A methionine in a loop of CheW, flanked by a second methionine and two prolines, offers a binder a distinctly greasy handhold. CheW is a bacterial chemotaxis protein, here from Pseudomonadota, and our starting design is a 74-residue minibinder.

Target: MSASAVMSGTFEPPLQVEEPLQYLTFLAAQEMYAVNTLSVREIIEYNQVTSVPMMPAFLRGVINLRGSVVPVVDLKARFGQGTTVLGSRTCIVILEAAKEGESQVLGVVVDSVSEVIEILDADIKPAPAFGNHIRTDFIRGMTKVRGDFVTLLQIEHVLCVDEMAGLMKV

Starting binder: QRKLLDRRARSSDEYDEIAQKILKEAADEAREKAAELLIEKGMSANPELWNEEQKIMLMHIFMYFLYEILKERQ

Here is the predicted structure of the unmutated complex.
């Protein structure tokens, strides 16, 4: 069965060809993850992030990105695995996370960015019911890239979009 | 024009430092306002005792105040 029929969200017959979607792959907590490139606005080198006391451990801080304030989430910390150790390849991936009617711009700290790849929906398998290293509600699905597993993130759950929705209205 | 602000900062590194100081001051103010609001609503006066869910509430309100403060200061 074609994965494209599932993506339309309503009962519509598939028109034709499976369309691959593009994903940005990256390392976080020594594991390979991916997000849809449509959510990626830009990738910047990790630089000074303004820390804020008393916040959840996963909030690394805030940055001023060309006049707009952007919260920066430490993805390793969001997974409960401690704070990302800064290295020469550490990046902030600036994402636009949307839940219908609301959109937020946030940064995520990753160990390194790898590449942009194309993944067919049909090649995305559901996550196991248990045994995952991160919360199952953070996982959109899994696939293999050159023999290695890559976990596709449900980014709006990872970034607490609902809980942050009132913060980013402009 | 933005170029005048760049000239006053003397360099990109110095300019970045000024912007970071402004952001830090606004963030400290926003955090204090957010914490004060939550304490007024019944949370512990010692934020070290707040659990993760309460810290997420703080983060939500903090970002609201931070955004408002920076918008008003433009």
């Amino acid at each position: 069965m074609s994965a494209s029929a599932v993506m339309s969200g309503t009962f519509e017959p598939p028109l034709q060809v499976e369309e691959p979607l593009q994903y940005l792959t990256f390392l976080a907590a020594q594991e390979m993850y991916a997000v849809n490139t449509l959510s990626v606005r830009e990738i910047i080198e990790y630089n000074q992030v303004t820390s804020v006391p008393m916040m959840p451990a996963f909030l690394r801080g805030v940055i001023n990105l060309r006049g707009s304030v952007v919260p920066v989430v430490d993805l390793k910390a969001r997974f409960g695995q401690g704070t990302t150790v800064l290295g020469s390849r550490t990046c902030i991936v600036i994402l636009e996370a949307a839940k219908e009617g609301e959109s937020q711009v946030l940064g995520v700290v990753v160990d390194s960015v790898s590449e942009v790849i194309e993944i067919l929906d049909a090649d995305i398998k559901p996550a196991p019911a248990f045994g995952n290293h991160i919360r199952t509600d953070f996982i959109r699905g899994m696939t293999k890239v050159r023999g290695d597993f890559v976990t596709l993130l449900q980014i709006e759950h990872v970034l607490c979009v609902d809980e942050m929705a009132g913060l980013m209205k402009v | 024009q933005r170029k005048l602000l760049d000239r006053r900062a003397r360099s990109s590194d110095e300019y970045d430092e000024i912007a970071q100081k402004i952001l830090k001051e606004a963030a400290d103010e926003a955090r204090e306002k957010a914490a004060e609001l939550l304490i007024e609503k019944g949370m512990s006066a010692n934020p070290e005792l707040w659990n993760e869910e309460q810290k997420i509430m703080l983060m939500h309100i903090f970002m609201y105040f931070l955004y408002e403060i920076l918008k008003e200061r433009q």

Nothing here is measured in a lab: every structure and every outcome is computed.

The binder's first helix lies along the target's Gln48 to Met55 loop and reaches the strand carrying Val62 to Asn64. Its second helix runs from the target's Met54 and Met55 toward Val69 and the region around Met164. Each candidate makes replacements in the incumbent, the best binder so far, and is compared with it.

## Candidate 1: both helices

Is binding preserved with Leu23 to Trp, Tyr64 to Ile and Tyr67 to Leu? Leu23 rests on the target's Thr50, Val62, Ile63 and Asn64, Tyr67 grazes its Val69, and Tyr64 has no regular partner.

Prediction: No, it's sharply reduced. The binder can no longer be placed reliably, so there are no contacts to interpret, and no single replacement can be blamed.

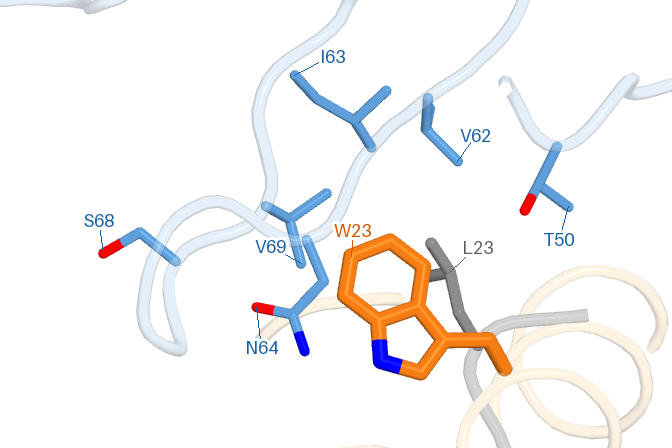
Leu23 to Trp near the target's Thr50, Val62 and Asn64, with the old side chain gray, the new one orange and target residues blue. Only one of the repeated predictions is pictured each time, with dashes for its possible hydrogen bonds; the text goes by what most predictions agree on, which may be fewer bonds.

## Candidate 2: position 24

Is binding lost with Lys24 to Arg? The lysine touches the target's Thr50 and hydrogen-bonds to its Ser51 backbone.

Prediction: No, it's preserved. Arginine keeps the Thr50 contact without the hydrogen bond, suggesting that either long, positive side chain serves. The incumbent stays.

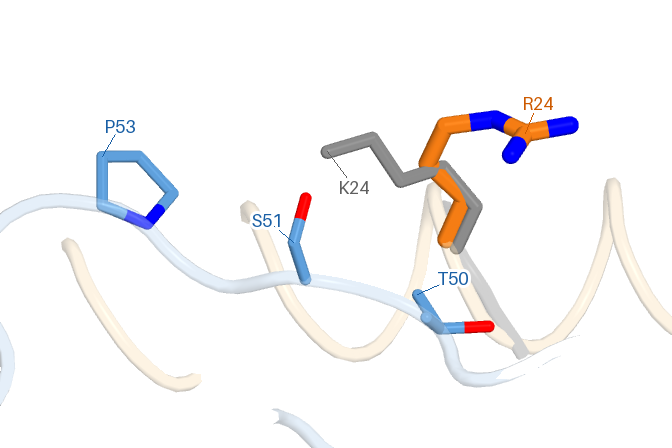
Lys24 to Arg beside the target's Thr50 and Ser51.

## Candidate 3: a lysine and two methionines

Do Lys24 to Thr, Met59 to Phe and Met63 to Leu weaken or strengthen the grip? Lys24 meets the target's Thr50 and Ser51, Met59 covers its Met55, Pro56, Phe58 and Leu59, and Met63 spans its Val69 and Pro71.

Prediction: They weaken it. The binder shifts, Thr24 loses touch, Phe59 trades the target's Met55 for Cys160, and Leu63 keeps only Pro71. Flexible methionines may fit this surface better, though the three effects can't be separated.

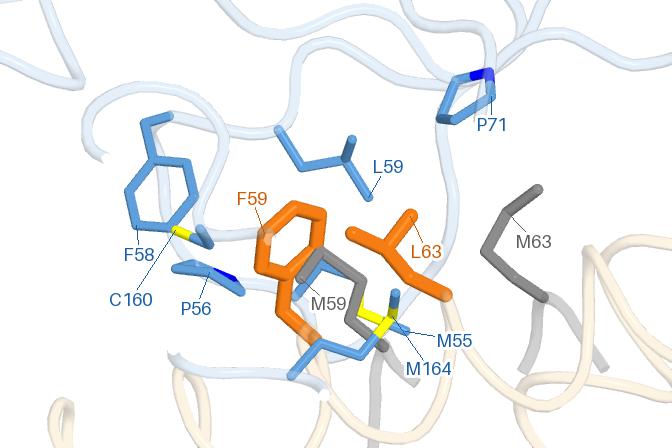
Met59 to Phe and Met63 to Leu near the target's Met55, Phe58 and Pro71.

## Candidate 4: three scattered sites

Would Ala27 to Met, Glu52 to Tyr and Gln74 to Arg improve on the incumbent? Ala27 just brushes the target's Val52, Glu52 leans on its Pro56, and Gln74 has no lasting contact.

Prediction: No, a large setback. Met27 reaches the target's Thr50, Val52 and Val62, Tyr52 finds its Phe58 and Arg78, and Arg74 stays free. But the binder moves, pulling Leu23 and Lys24 off the target's Thr50. The added bulk may displace existing packing.

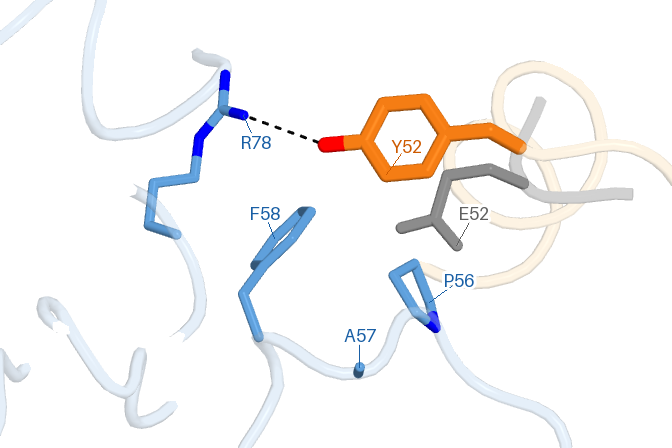
Glu52 to Tyr near the target's Pro56, Phe58 and Arg78.

## Candidate 5: position 31

Is binding preserved with Arg31 to Trp? The arginine lies along the target's Val52, Pro53, Met54 and Met55.

Prediction: No, it's greatly reduced. Tryptophan touches Val52 and Met54 and hydrogen-bonds to the Pro53 backbone, but the binder shifts and its Leu23 leaves the target's Thr50. The double ring may be too broad here.

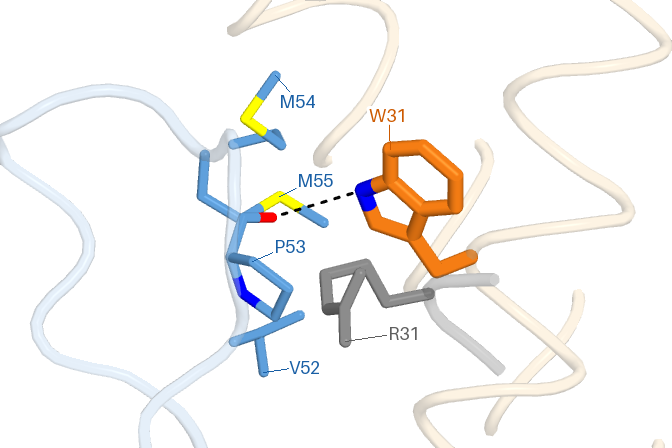
Arg31 to Trp along the target's Val52 to Met55.

## Candidate 6: a ring at 23

Is binding lost with Leu23 to Tyr? The leucine nestles among the target's Thr50, Val62, Ile63 and Asn64.

Prediction: Yes, it declines steeply. Tyrosine hydrogen-bonds to Asn64 but loses the other three partners as the binder repositions. The ring probably doesn't fit where leucine does.

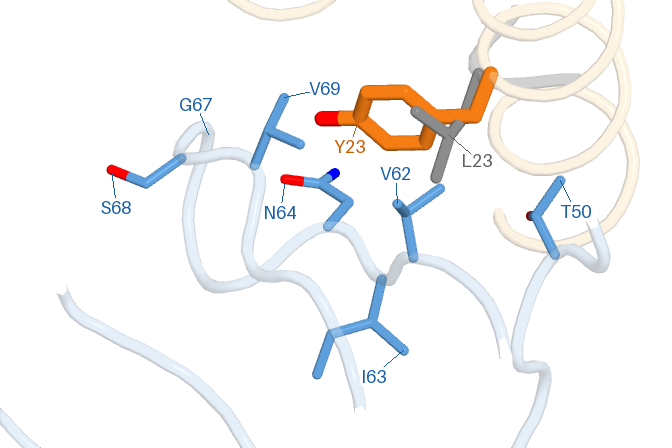
Leu23 to Tyr near the target's Thr50, Val62 and Asn64.

## Candidate 7: a charge at 23

Does Leu23 to Glu, in that same niche between the target's Thr50 and Val62, weaken or strengthen the grip?

Prediction: It weakens it greatly. The binder shifts, and glutamate hydrogen-bonds to the target's Thr50 and Asn64 backbone. Those bonds likely can't repay the cost of taking a charge out of water.

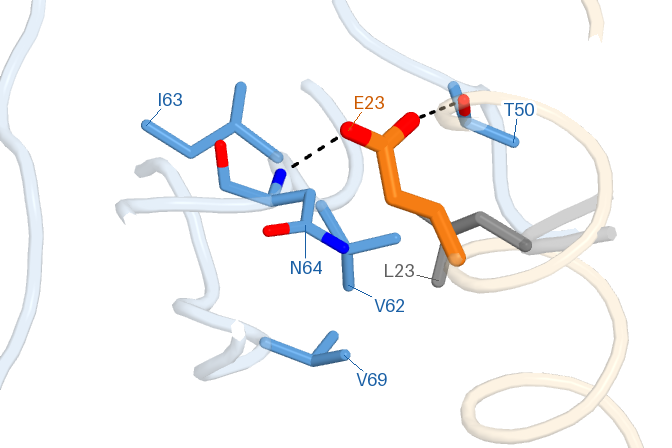
Leu23 to Glu among the target's Thr50, Val62 and Asn64.

## Candidate 8: position 58

Would Leu58 to Tyr improve on the incumbent? The leucine sits against the target's Met54 and Met55.

Prediction: No, a setback. Tyrosine keeps both partners, but the binder moves and its Lys24 slips off the target's Thr50. The larger ring may force that adjustment.

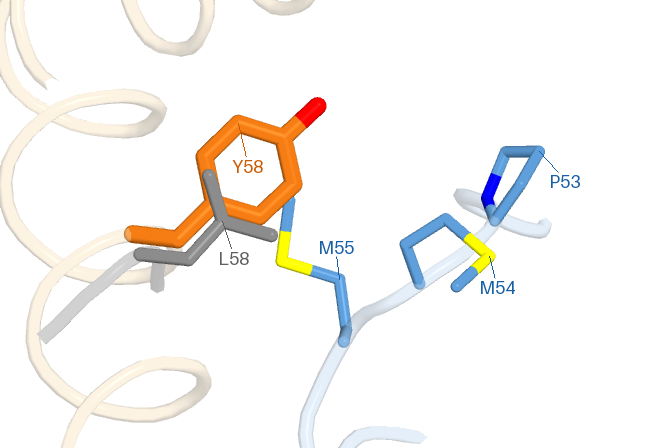
Leu58 to Tyr against the target's Met54 and Met55.

## Candidate 9: position 63

Is binding preserved with Met63 to Val? The methionine bridges the target's Val69 and Pro71.

Prediction: No, it's reduced. Valine touches only Pro71, as leucine did in candidate 3. Methionine's reach seems to matter.

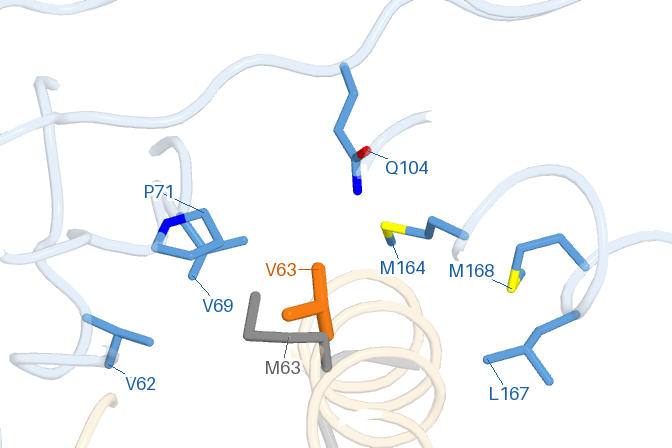
Met63 to Val near the target's Val69 and Pro71.

## Candidate 10: position 70

Is binding lost with Leu70 to Tyr? The leucine's only partner is the target's Val69.

Prediction: No, it's gained. Tyrosine keeps Val69 and also lies against the target's Asn64, forming a hydrogen bond. The binder's Gln74 picks up another to the target's Gly67 backbone. A ring with a polar tip seems to suit this partly polar edge, and this candidate becomes the incumbent.

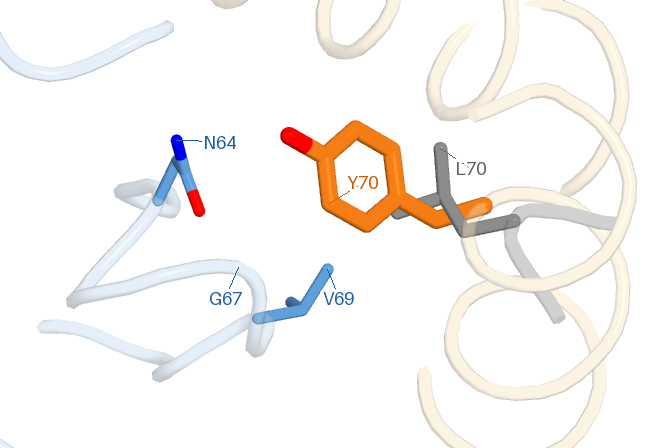
Leu70 to Tyr beside the target's Asn64, Gly67 and Val69.

## Candidate 11: position 52

Does Glu52 to Asp weaken or strengthen the grip? The glutamate rests on the target's Pro56.

Prediction: Neither, the grip is essentially unchanged. The shorter aspartate loses that contact, which apparently contributes little. The incumbent stays.

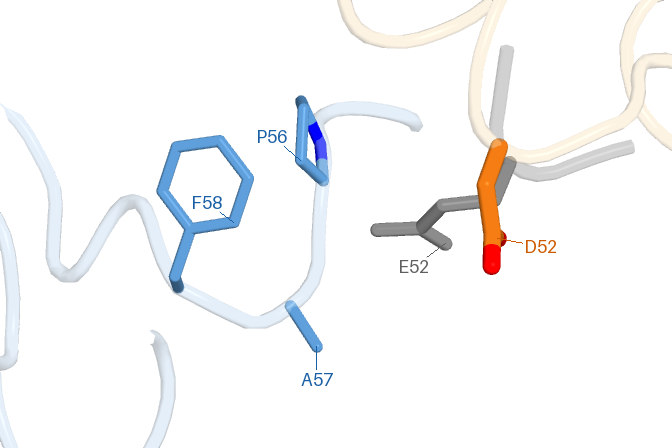
Glu52 to Asp near the target's Pro56.

## Candidate 12: positions 24, 31 and 60

Would Lys24 to Arg, Arg31 to Tyr and His60 to Ser improve on the incumbent? Lys24 currently touches the target's Thr50, Arg31 its Val52, Pro53 and Met55, and His60 its Met164 and Leu167.

Prediction: Yes, an improvement, and all three carry forward. Arg24 hydrogen-bonds to the target's Ser51 backbone, Tyr31 covers its Val52, Pro53 and Met54, and Ser60 meets its Glu163 and bonds to its Met168 backbone. The binder resettles, bringing Met59 onto the target's Met164, perhaps because serine leaves room. Arg24 alone made no difference earlier, which points toward the other two without separating them.

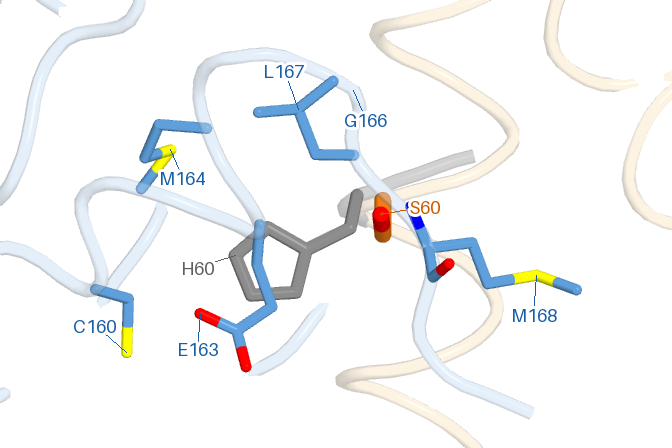
His60 to Ser near the target's Glu163, Met164 and Met168.

## Candidate 13: three modest changes

Is binding preserved with Gln20 to Asn, Ala45 to Ser and Lys55 to Arg? Gln20 touches the target's Gln48, Lys55 lies on its Met55 and Pro56, and Ala45 has no partner.

Prediction: Yes, essentially preserved. Asn20 hardly reaches Gln48, Ser45 stays free, and Arg55 keeps Pro56 while bonding to the target's Met54 backbone. These positions seem to tolerate similar side chains. The incumbent stays.

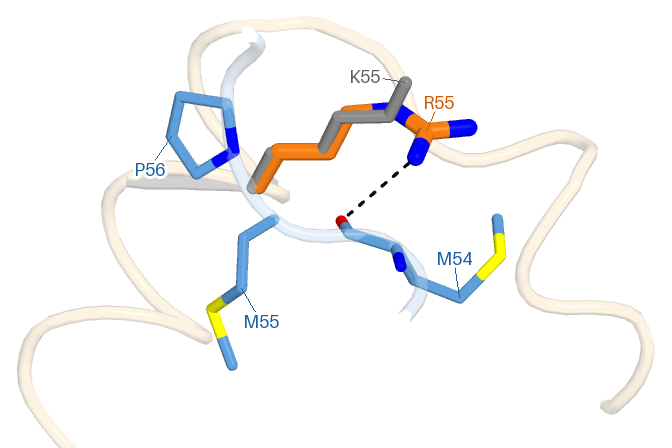
Lys55 to Arg beside the target's Met54, Met55 and Pro56.

## Candidate 14: position 67

Is binding lost with Tyr67 to Phe? The tyrosine now rests on the target's Val69 and Ala165 and hydrogen-bonds to its Gln104 and Met164 backbone.

Prediction: No, it's preserved. Phenylalanine keeps the packing without either bond, so the hydroxyl looks dispensable. Tyr67 remains in the incumbent.

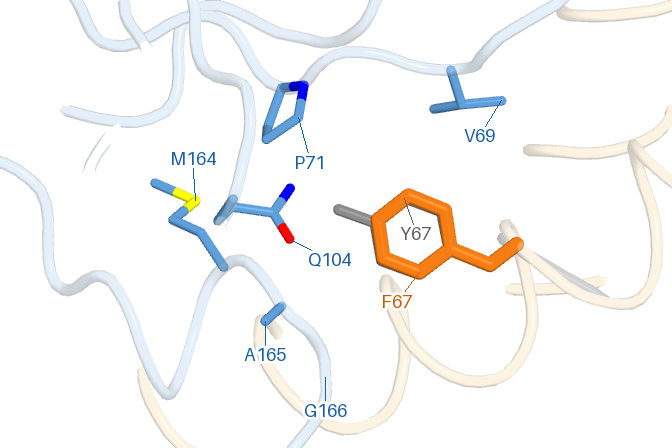
Tyr67 to Phe near the target's Val69, Gln104 and Ala165.

## Candidate 15: around the methionine loop

Do Tyr31 to Ile, Glu48 to Met and Lys55 to Trp weaken or strengthen the grip? Tyr31 covers the target's Val52 to Met54, Glu48 skims its Met54, and Lys55 contacts its Met55 and Pro56.

Prediction: They weaken it severely. Ile31 touches the target's Val52 and Met55, Met48 touches nothing, and Trp55 spreads over its Met54 to Pro56. The binder's Pro47, Trp50 and Leu58 all lose Met54. Breaking up that cluster may be the cost, despite new salt bridges from the binder's Glu52.

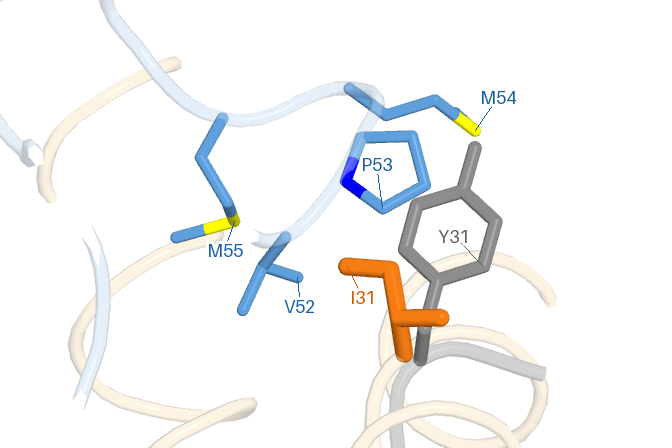
Tyr31 to Ile along the target's Val52 to Met55.

## Candidate 16: position 66

Would Leu66 to Phe improve on the incumbent? The leucine sits on the target's Val62 and Val69.

Prediction: No, a major setback. Phenylalanine keeps both valines, but the binder's Met63 loses the target's Val62 and Tyr70 stops packing against its Asn64. The ring probably crowds its neighbors.

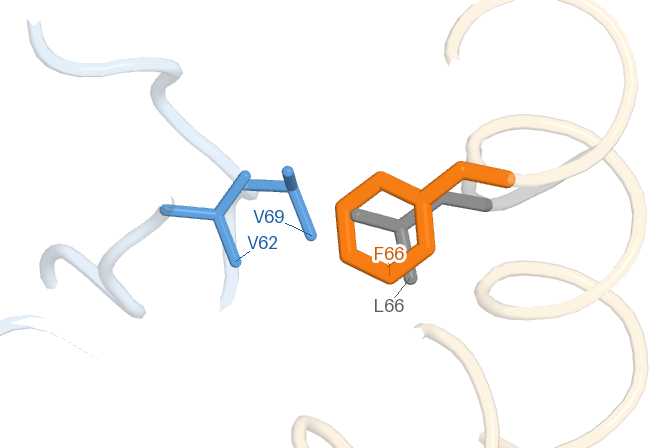
Leu66 to Phe against the target's Val62 and Val69.

## Candidate 17: an amide at 23

Is binding preserved with Leu23 to Gln? The leucine still contacts the target's Thr50, Val62, Ile63 and Asn64.

Prediction: No, it's reduced. Glutamine keeps all four and adds hydrogen bonds, while the binder's Tyr70 loses its bond to Asn64. Together with the tyrosine and glutamate results, this suggests a niche suited to a compact, nonpolar side chain.

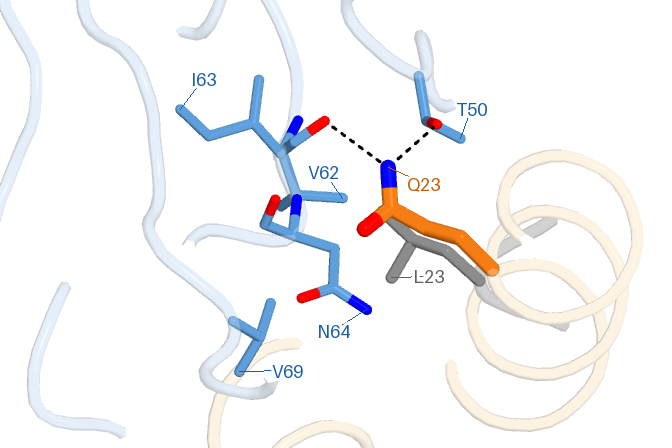
Leu23 to Gln among the target's Thr50, Val62, Ile63 and Asn64.

## What CheW asks of a binder

The best design is candidate 12, which combines Lys24 to Arg, Arg31 to Tyr, His60 to Ser and Leu70 to Tyr. Its modelled interface is confident, and it is predicted to bind far better than the start.

Final binder: QRKLLDRRARSSDEYDEIAQKILREAADEAYEKAAELLIEKGMSANPELWNEEQKIMLMSIFMYFLYEIYKERQ

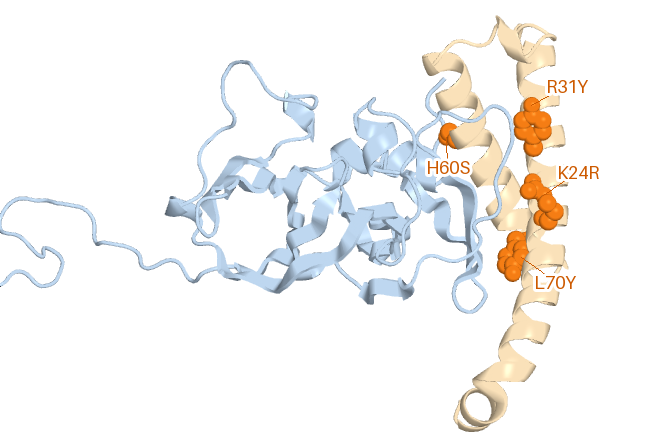
The final complex, with the target pale blue, the binder pale orange and side chains that differ from the start as orange spheres.

The predictions favor an aliphatic core: Leu23 and Leu66 against the target's Val62, Leu58 against its Met54 and Met55, and long, flexible methionines at binder positions 59 and 63, though 59 is never varied alone. At the edges, they favor Tyr70 beside the target's Asn64 and, as a set, Arg24, Tyr31 and a small Ser60. Binder position 67 takes either Tyr or Phe, and 52 either acid.

They argue against rings at binder positions 23, 58 and 66, tryptophan at 31, polar groups at 23 and a shorter side chain at 63. In these models, extra hydrogen bonds do not make up for disturbing the nonpolar core.